Biochemist: The target is a bacterial type II toxin of the RelE/ParE family: MLRWLDAALADLRAIKKYIAEENPDAARRVIASIRSETNILLNQSTIGRVGRIADTRELVMSQYPYIVAYRELNGEVQILAVVHTSRRWPEQLAKTKK

The starting nanobody, numbered sequentially rather than by an antibody scheme, is: QVQLVESGGGLVQAGGSLRLSCAASGSTFSLLDMGWYRQAPGKERELVAAILRIGSATYYADSVKGRFTISRDNAKNTVYLQMNSLKPEDTAVYYCAAYNPYKNRDYWGQGTQVTVSS

Modelled complex:
Amino acid sequence: MLRWLDAALADLRAIKKYIAEENPDAARRVIASIRSETNILLNQSTIGRVGRIADTRELVMSQYPYIVAYRELNGEVQILAVVHTSRRWPEQLAKTKK
Amino acid sequence: QVQLVESGGGLVQAGGSLRLSCAASGSTFSLLDMGWYRQAPGKERELVAAILRIGSATYYADSVKGRFTISRDNAKNTVYLQMNSLKPEDTAVYYCAAYNPYKNRDYWGQGTQVTVSS
């Protein structure tokens, strides 16, 4: 069983909105690709790498620069977030020059 | 465009407490990772505490763990830093920062001075 948590659905909406500012058709294709590729986790929940957040895994999208963070809990695969591959983590922001 | 306004800084005795607030405007707050950073004179800016939008995951610098608590109130578009058991080495300008991971954009407040005297 695979479930998209509310935060992950919000991530998809934000990504769609961001891309659609330049190209609405591209936005739809990216979202469809992310959802389609993530379905592999129904049968192969350990295919993703160990995630940065404890007890999570990450599935790297093959066509677009996004990562799907997920976990398996009580026999359910839960999609927690969708983030850009170049996202910076909090400690990395400390080094930003202003 | 995100605007951040810090408040709550000031002078406090060692062992005391302060609560910093950071009000955000101009973008959807719930999509932002939020954090507090500090910079003392002659030192590099360092992470103090962060709270991610994902599952309220929090991170703390080792030097503040157990003493400081970060929290967020999405209804008020505000992030807080509760600072307890303050030490002179906590003296610094404290900056609120917001990060939009979808745009890879960071935003910074003007900073608020925290001074801890012996």
């Amino acid at each position: 069983m695979l479930r998209w948590l509310d935060a992950a659905l919000a991530d998809l909406r934000a990504i769609k909105k961001y891309i659609a500012e330049e190209n609405p058709d591209a936005a739809r294709r990216v979202i469809a690709s992310i959802r389609s590729e993530t379905n592999i986790l129904l049968n192969q929940s350990t295919i993703g790498r160990v995630g940065r957040i404890a007890d999570t895994r990450e599935l790297v999208m093959s066509q677009y620069p996004y990562i799907v963070a997920y976990r398996e809990l009580n026999g359910e695969v839960q999609i927690l977030a969708v983030v850009h591959t170049s996202r910076r983590w909090p400690e990395q922001l400390a080094k930003t020059k202003k | 465009q995100v605007q951040l306004v810090e408040s709550g800084g000031g002078l406090v005795q060692a062992g005391g407490s302060l609560r910093l607030s950071c009000a955000a405007s101009g973008s959807t707050f719930s999509l932002l990772d939020m954090g507090w950073y500090r910079q003392a004179p002659g030192k590099e800016r360092e992470l103090v505490a962060a709270i991610l939008r994902i599952g309220s995951a929090t991170y703390y610098a080792d030097s503040v763990k157990g003493r400081f608590t970060i929290s967020r109130d999405n209804a008020k578009n505000t992030v807080y830093l509760q600072m307890n058991s303050l030490k002179p080495e906590d003296t610094a300008v404290y900056y609120c920062a917001a990060y939009n991971p979808y745009k890879n954009r960071d935003y910074w407040g003007q900073g608020t001075q925290v001074t801890v005297s012996s």

How does it sit?

Structural biologist: All the structures and outcomes here are computed, not measured. Framework Tyr37 and Leu47 join CDR2's Leu52 around target Pro90. In CDR3, Tyr99 lies against target Arg87, Arg88 and Leu93. Binder Asp33, Asp106 and Arg53 form salt bridges with target Arg87, Arg88 and Asp11, respectively.

Biochemist: Would I regret ordering Arg53Glu + Ile54Val + Asp106Glu?

Structural biologist: Probably; predicted binding worsens, with no reliable placement on the target. Glu53 would put an acid where arginine pairs with target Asp11, a plausible culprit, though the swaps aren't separated.

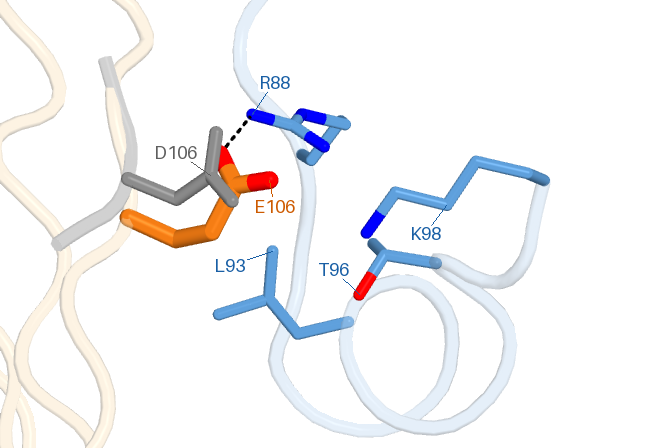
Asp106Glu near target Arg88 and Leu93, with the old side chain gray, the new one orange and target residues blue. Here and below, any dashes link polar atoms that lie close in one sampled model; some don't hold up in repeat predictions, and the text doesn't count them.

Biochemist: What's the likely effect of Leu52Phe?

Structural biologist: Likely a large loss in binding. Leucine nestles against target Trp89 and Pro90, whereas the mutant finds no convincing pose. The ring may be too bulky.

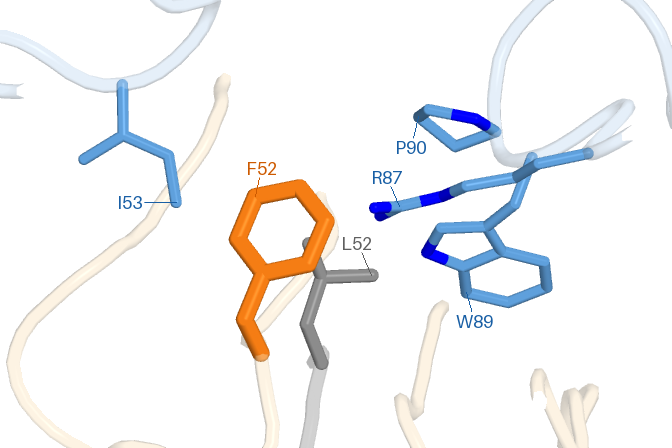
Leu52Phe near target Trp89 and Pro90.

Biochemist: Does Gly55Leu + Pro101Val + Asn104Ile improve, impair or maintain binding?

Structural biologist: It likely improves it, becoming the current lead. CDR2's Leu55 adds a hydrophobic contact with target Leu80. Val101, like the proline, only grazes target Arg87, and Ile104 gives up hydrogen bonds to target Arg88. Leu55 is a tempting explanation, but it isn't tested alone.

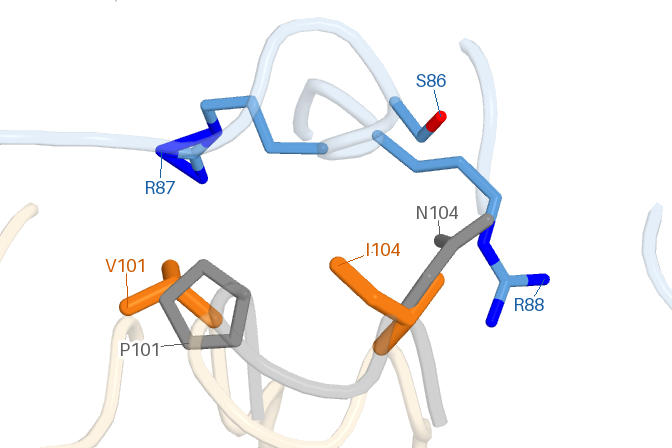
Asn104Ile and Pro101Val near target Ser86, Arg87 and Arg88.

Biochemist: Does Ile54Leu + Tyr102Gly improve binding?

Structural biologist: No, predicted binding is much worse, and the pose is uncertain. Ile54 touches target Ile53 and Ala81, while Tyr102 hydrogen-bonds to target Asp11 and covers Ala14. Removing that ring probably costs contact, though either swap could contribute.

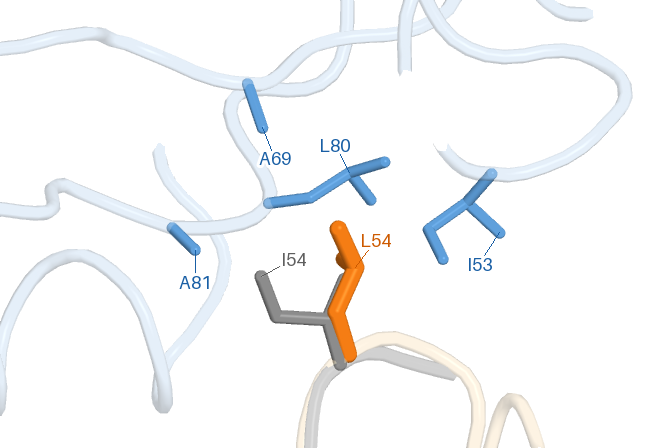
Ile54Leu near target Ile53, Leu80 and Ala81.

Biochemist: Would Leu55Glu + Tyr99Gly be preferred over the current lead?

Structural biologist: No, the lead is predicted to bind far better, and the mutant has no dependable pose. It puts charge where leucine meets target Leu80 and removes the ring lying against target Arg87, Arg88 and Leu93.

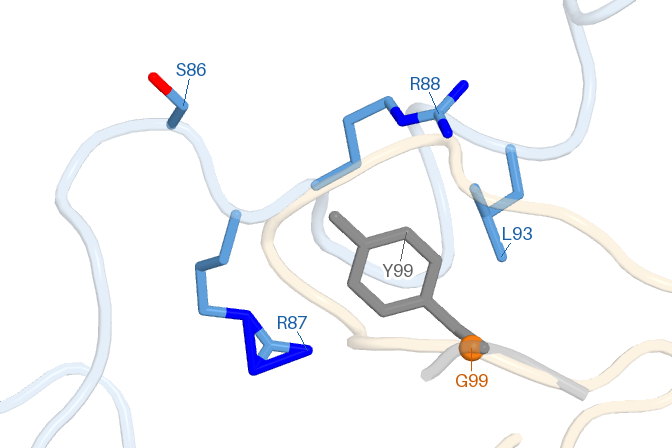
Tyr99Gly, laid onto the earlier design's pose, near target Arg87, Arg88 and Leu93.

Biochemist: Which way, if any, would Asp33Asn move binding?

Structural biologist: Sharply downward in the prediction, with no trustworthy pose. This CDR1 aspartate has no steady partner in the current lead, so contacts don't explain it. It pairs with target Arg87 in the starting design, so its charge may still matter.

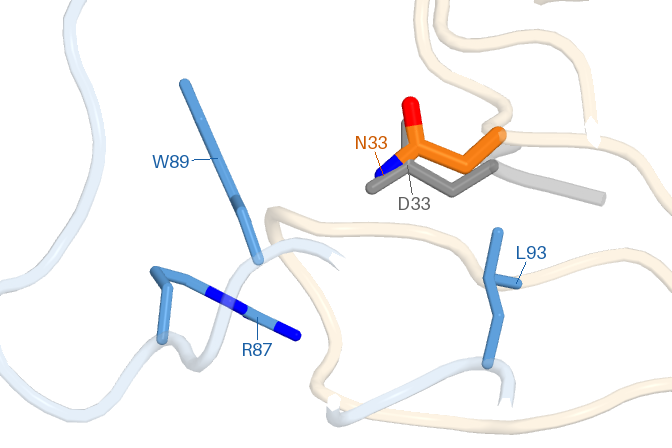
Asp33Asn near target Arg87 and Trp89.

Biochemist: Is Ala50Tyr + Tyr99Glu + Ile104His an order I'd regret?

Structural biologist: Probably; modelled binding gets worse. Glu99 trades the ring's broad contact for a salt bridge to target Arg88, and His104 only brushes target Ser86. Tyr50 reaches target Leu93, but binder Tyr37 loses both that residue and target Pro90, perhaps through crowding.

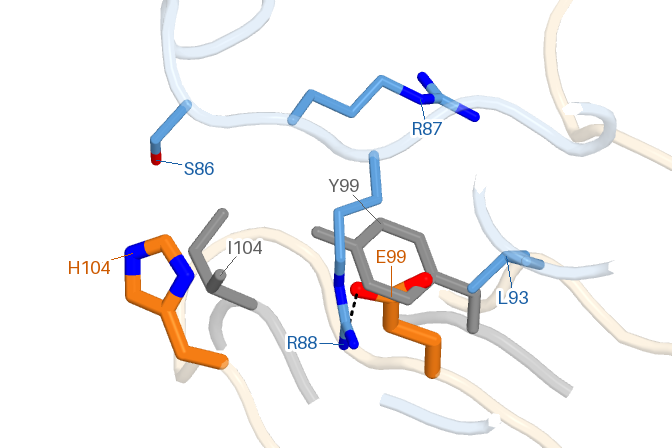
Tyr99Glu and Ile104His near target Ser86, Arg87, Arg88 and Leu93.

Biochemist: What should I expect from Arg53Lys + Ile104Asn?

Structural biologist: Likely a gain in binding, and this becomes the current lead. Lys53 keeps the salt bridge to target Asp11, and Asn104 again hydrogen-bonds to target Arg88. Binder Val101 gains a backbone hydrogen bond with target His84, although Tyr102 lets go of target Asp11. Either swap could be responsible.

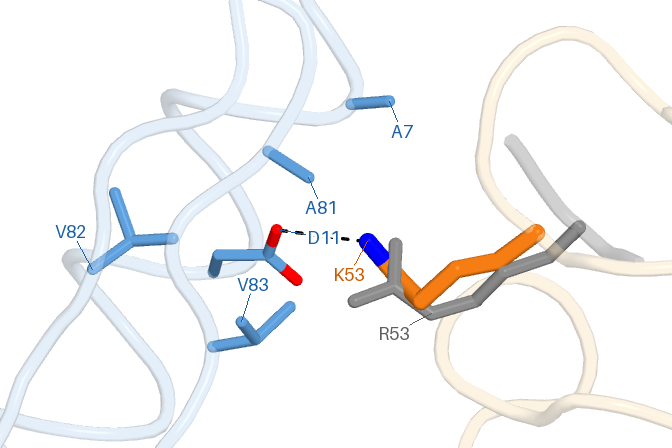
Arg53Lys near target Asp11 and Val82.

Biochemist: Does Tyr102Leu help, hurt or maintain binding?

Structural biologist: It likely helps, so we carry it forward. Tyrosine touches target Ala14 and Ile15, whereas leucine contacts Asp11, Ile15 and Val83. A compact, branched side chain seems to fit better between that helix and strand.

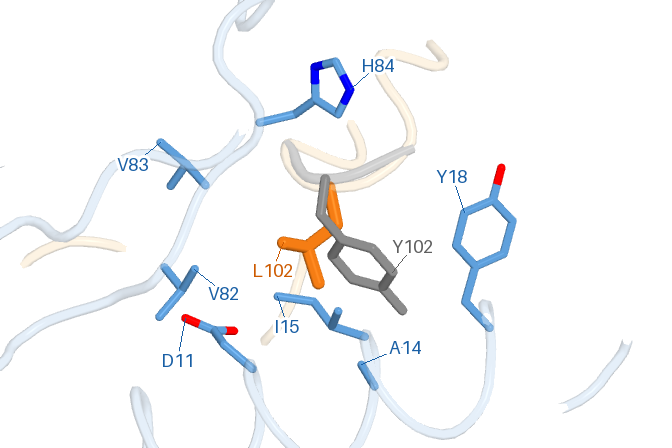
Tyr102Leu near target Asp11, Ile15 and Val83.

Biochemist: Does Asp33Gly + Tyr99Gln strengthen binding?

Structural biologist: No, predicted binding weakens. Gly33 loses the salt bridge that aspartate makes with target Arg87 in this lead. Gln99 hydrogen-bonds to that arginine but leaves target Arg88. The pose shifts, and framework Arg45 loses its hydrogen bonds to the target backbone.

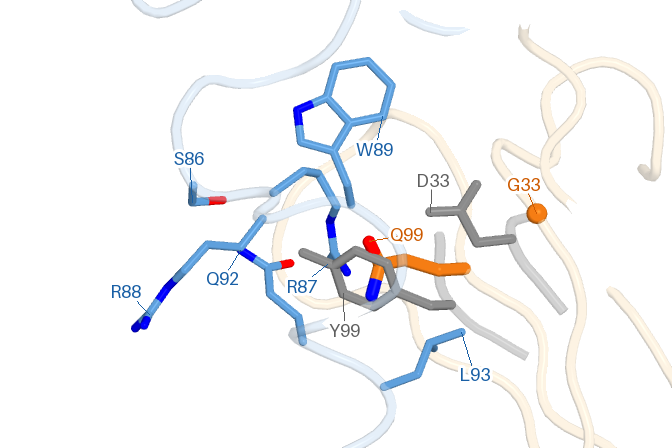
Tyr99Gln and Asp33Gly near target Arg87, Arg88 and Leu93.

Biochemist: Would Tyr59Lys be preferable to the current lead?

Structural biologist: No; predicted binding is about the same, so the lead stays. The tyrosine skims target Arg52 and Ile53, while lysine forms a salt bridge with target Glu91. An exposed ion pair may only just repay the cost of shedding water.

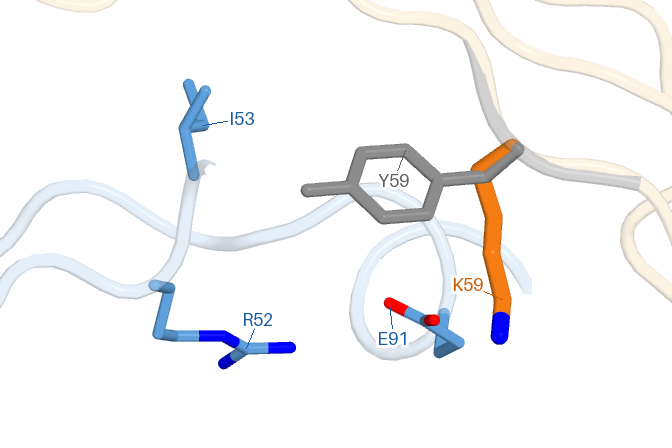
Tyr59Lys near target Arg52, Ile53 and Glu91.

Biochemist: In what direction would Lys53Arg + Tyr99Gln + Asn104Ile move binding?

Structural biologist: Steeply downward, by prediction. Arg53 still pairs with target Asp11, but neither Gln99 nor Ile104 holds target Arg88. The nanobody shifts, separating its Asp33 from target Arg87 and its Tyr37 from target Pro90.

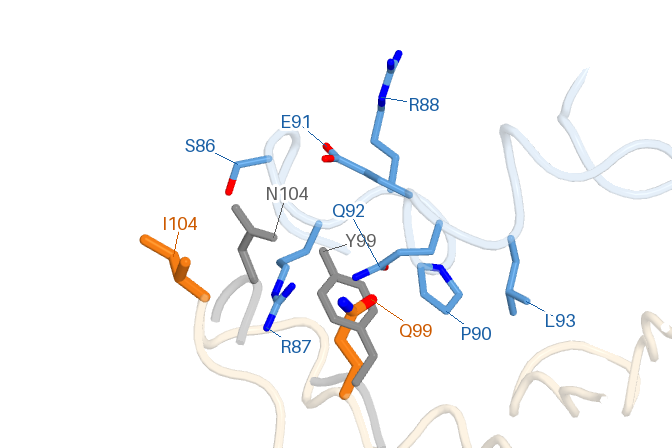
Tyr99Gln and Asn104Ile near target Arg87, Arg88 and Leu93.

Biochemist: Would I regret Leu55Ile?

Structural biologist: Probably; computed binding gets worse. Isoleucine keeps target Leu80 and adds target Ile53, while binder Asn104 loses target Ser86. Those contacts don't clearly explain the drop; branching nearer the backbone may suit this loop less well.

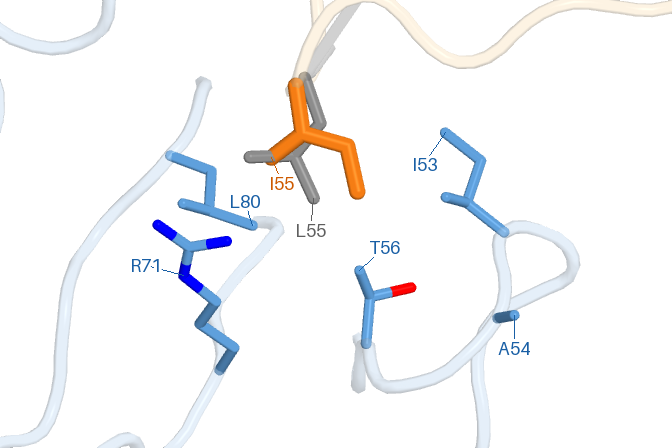
Leu55Ile near target Ile53 and Leu80.

Biochemist: What's the likely effect of Lys53Arg + Tyr59Phe + Asn104Ile?

Structural biologist: Likely a loss in binding. The bridge to target Asp11 survives, but Phe59 makes no lasting contact, and Ile104 rests against target His84 and Ser86 without hydrogen-bonding to Arg88. That fits a preference for Asn104 in this lead, without proving it.

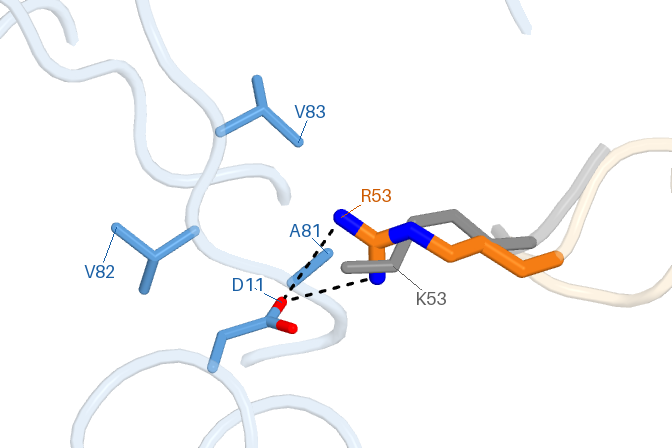
Lys53Arg near target Asp11 and Val82.

Biochemist: Is Leu52Ile + Leu55Phe + Asn104Ile better, worse or the same?

Structural biologist: Likely far worse, with no credible pose. It reshapes the binder's contacts with target Ile53, Trp89, Pro90 and Leu80, and removes the amide that bonds to Arg88. Position 52 may be selective about shape, but the blame can't be divided.

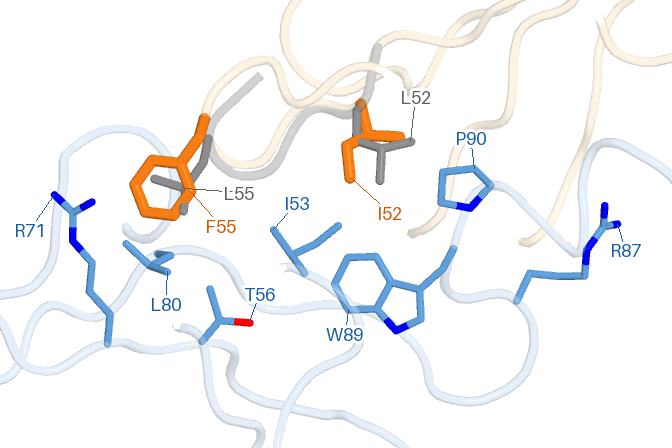
Leu52Ile and Leu55Phe near target Ile53, Leu80, Trp89 and Pro90.

Biochemist: Does Lys53Gly + Leu55Phe + Val101Pro improve binding?

Structural biologist: No, modelled binding is much worse. Phe55 keeps target Leu80 and reaches Arg71, but Gly53 forfeits the salt bridge to target Asp11. Pro101, lacking a backbone NH, loses the hydrogen bond with target His84, and it also leaves target Val83.

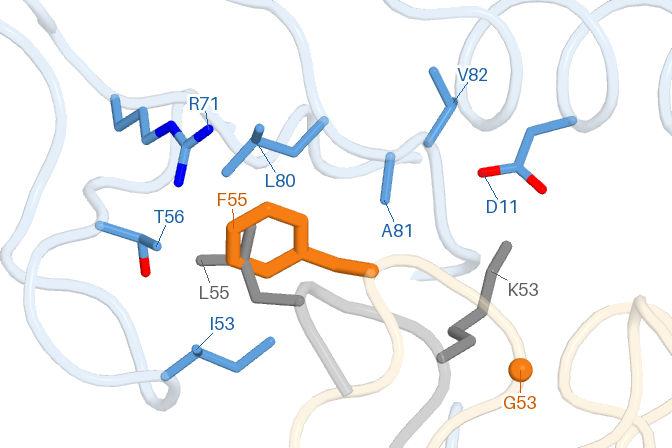
Leu55Phe and Lys53Gly near target Asp11, Arg71 and Leu80.

Biochemist: Would you prefer Tyr99Gln + Asn104Ile to the current lead?

Structural biologist: No, the lead is expected to bind far better. Gln99 only grazes the target loop, Ile104 has no stable partner, and the pose shifts. Keeping binder Lys53 doesn't rescue this pair, which points to the two CDR3 swaps in the earlier Arg53 version too.

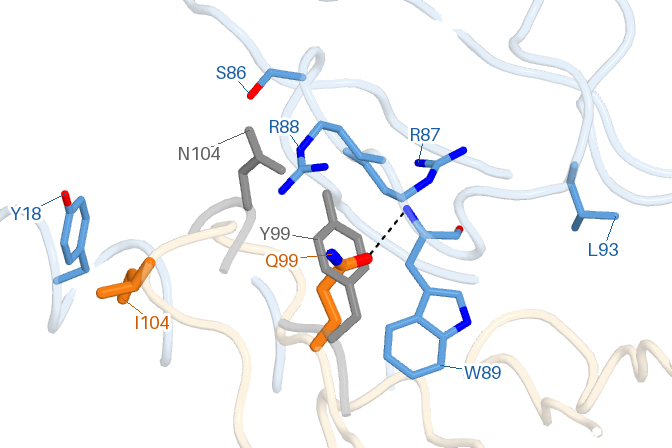
Tyr99Gln and Asn104Ile near target Arg87, Arg88 and Trp89.

Biochemist: Where would Leu55Glu + Leu102Pro take binding?

Structural biologist: Far downward, in the model. Glu55 still touches target Leu80 and gains a salt bridge with Arg71. Pro102, however, leaves target Asp11, Ile15 and Val83 for Ala14 and Tyr18, and binder Asp33 loses target Arg87. The new bridge apparently can't compensate.

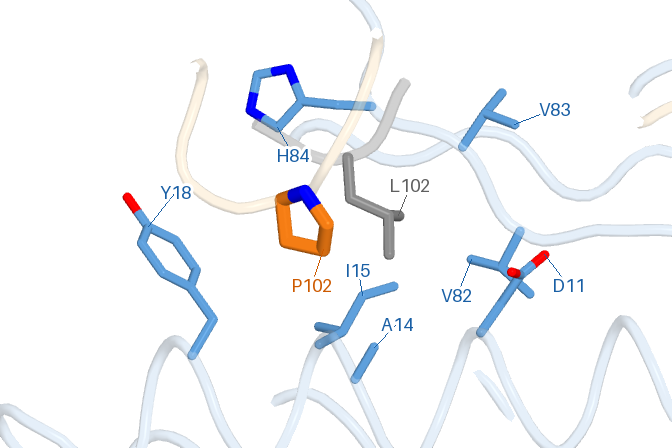
Leu102Pro near target Ala14, Ile15, Tyr18 and Val83.

Biochemist: Which design comes out best overall?

Structural biologist: The one carrying Arg53Lys + Gly55Leu + Pro101Val + Tyr102Leu. It has a confidently modelled interface and far better predicted binding than the start: QVQLVESGGGLVQAGGSLRLSCAASGSTFSLLDMGWYRQAPGKERELVAAILKILSATYYADSVKGRFTISRDNAKNTVYLQMNSLKPEDTAVYYCAAYNVLKNRDYWGQGTQVTVSS

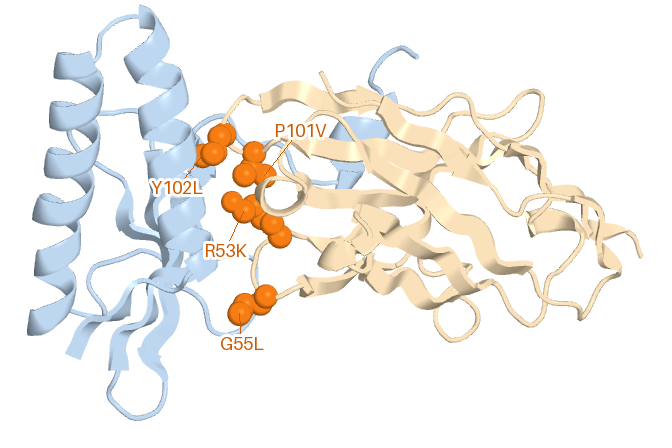
The final complex, with the target pale blue, the binder pale orange and side chains that differ from the start as orange spheres.

Biochemist: So what does this target want from a binder?

Structural biologist: The predictions favor acidic Asp33 and Asp106 facing target Arg87 and Arg88, with aromatic Tyr99 and polar Asn104 holding the same loop. Binder Tyr37, Leu47, Ala50 and Leu52 surround target Pro90, and Lys53 offers a positive charge to target Asp11. Along the target's strand, they favor aliphatic side chains: Ile54 and Leu55 at Leu80, and Val101 and Leu102 at Val83.

The clearest things to avoid are phenylalanine at binder position 52, asparagine at 33 and isoleucine at 55. Every mutant replacing Tyr99 also fares worse, though always alongside other swaps. A new salt bridge looks like a poor reason to give up a close hydrophobic fit.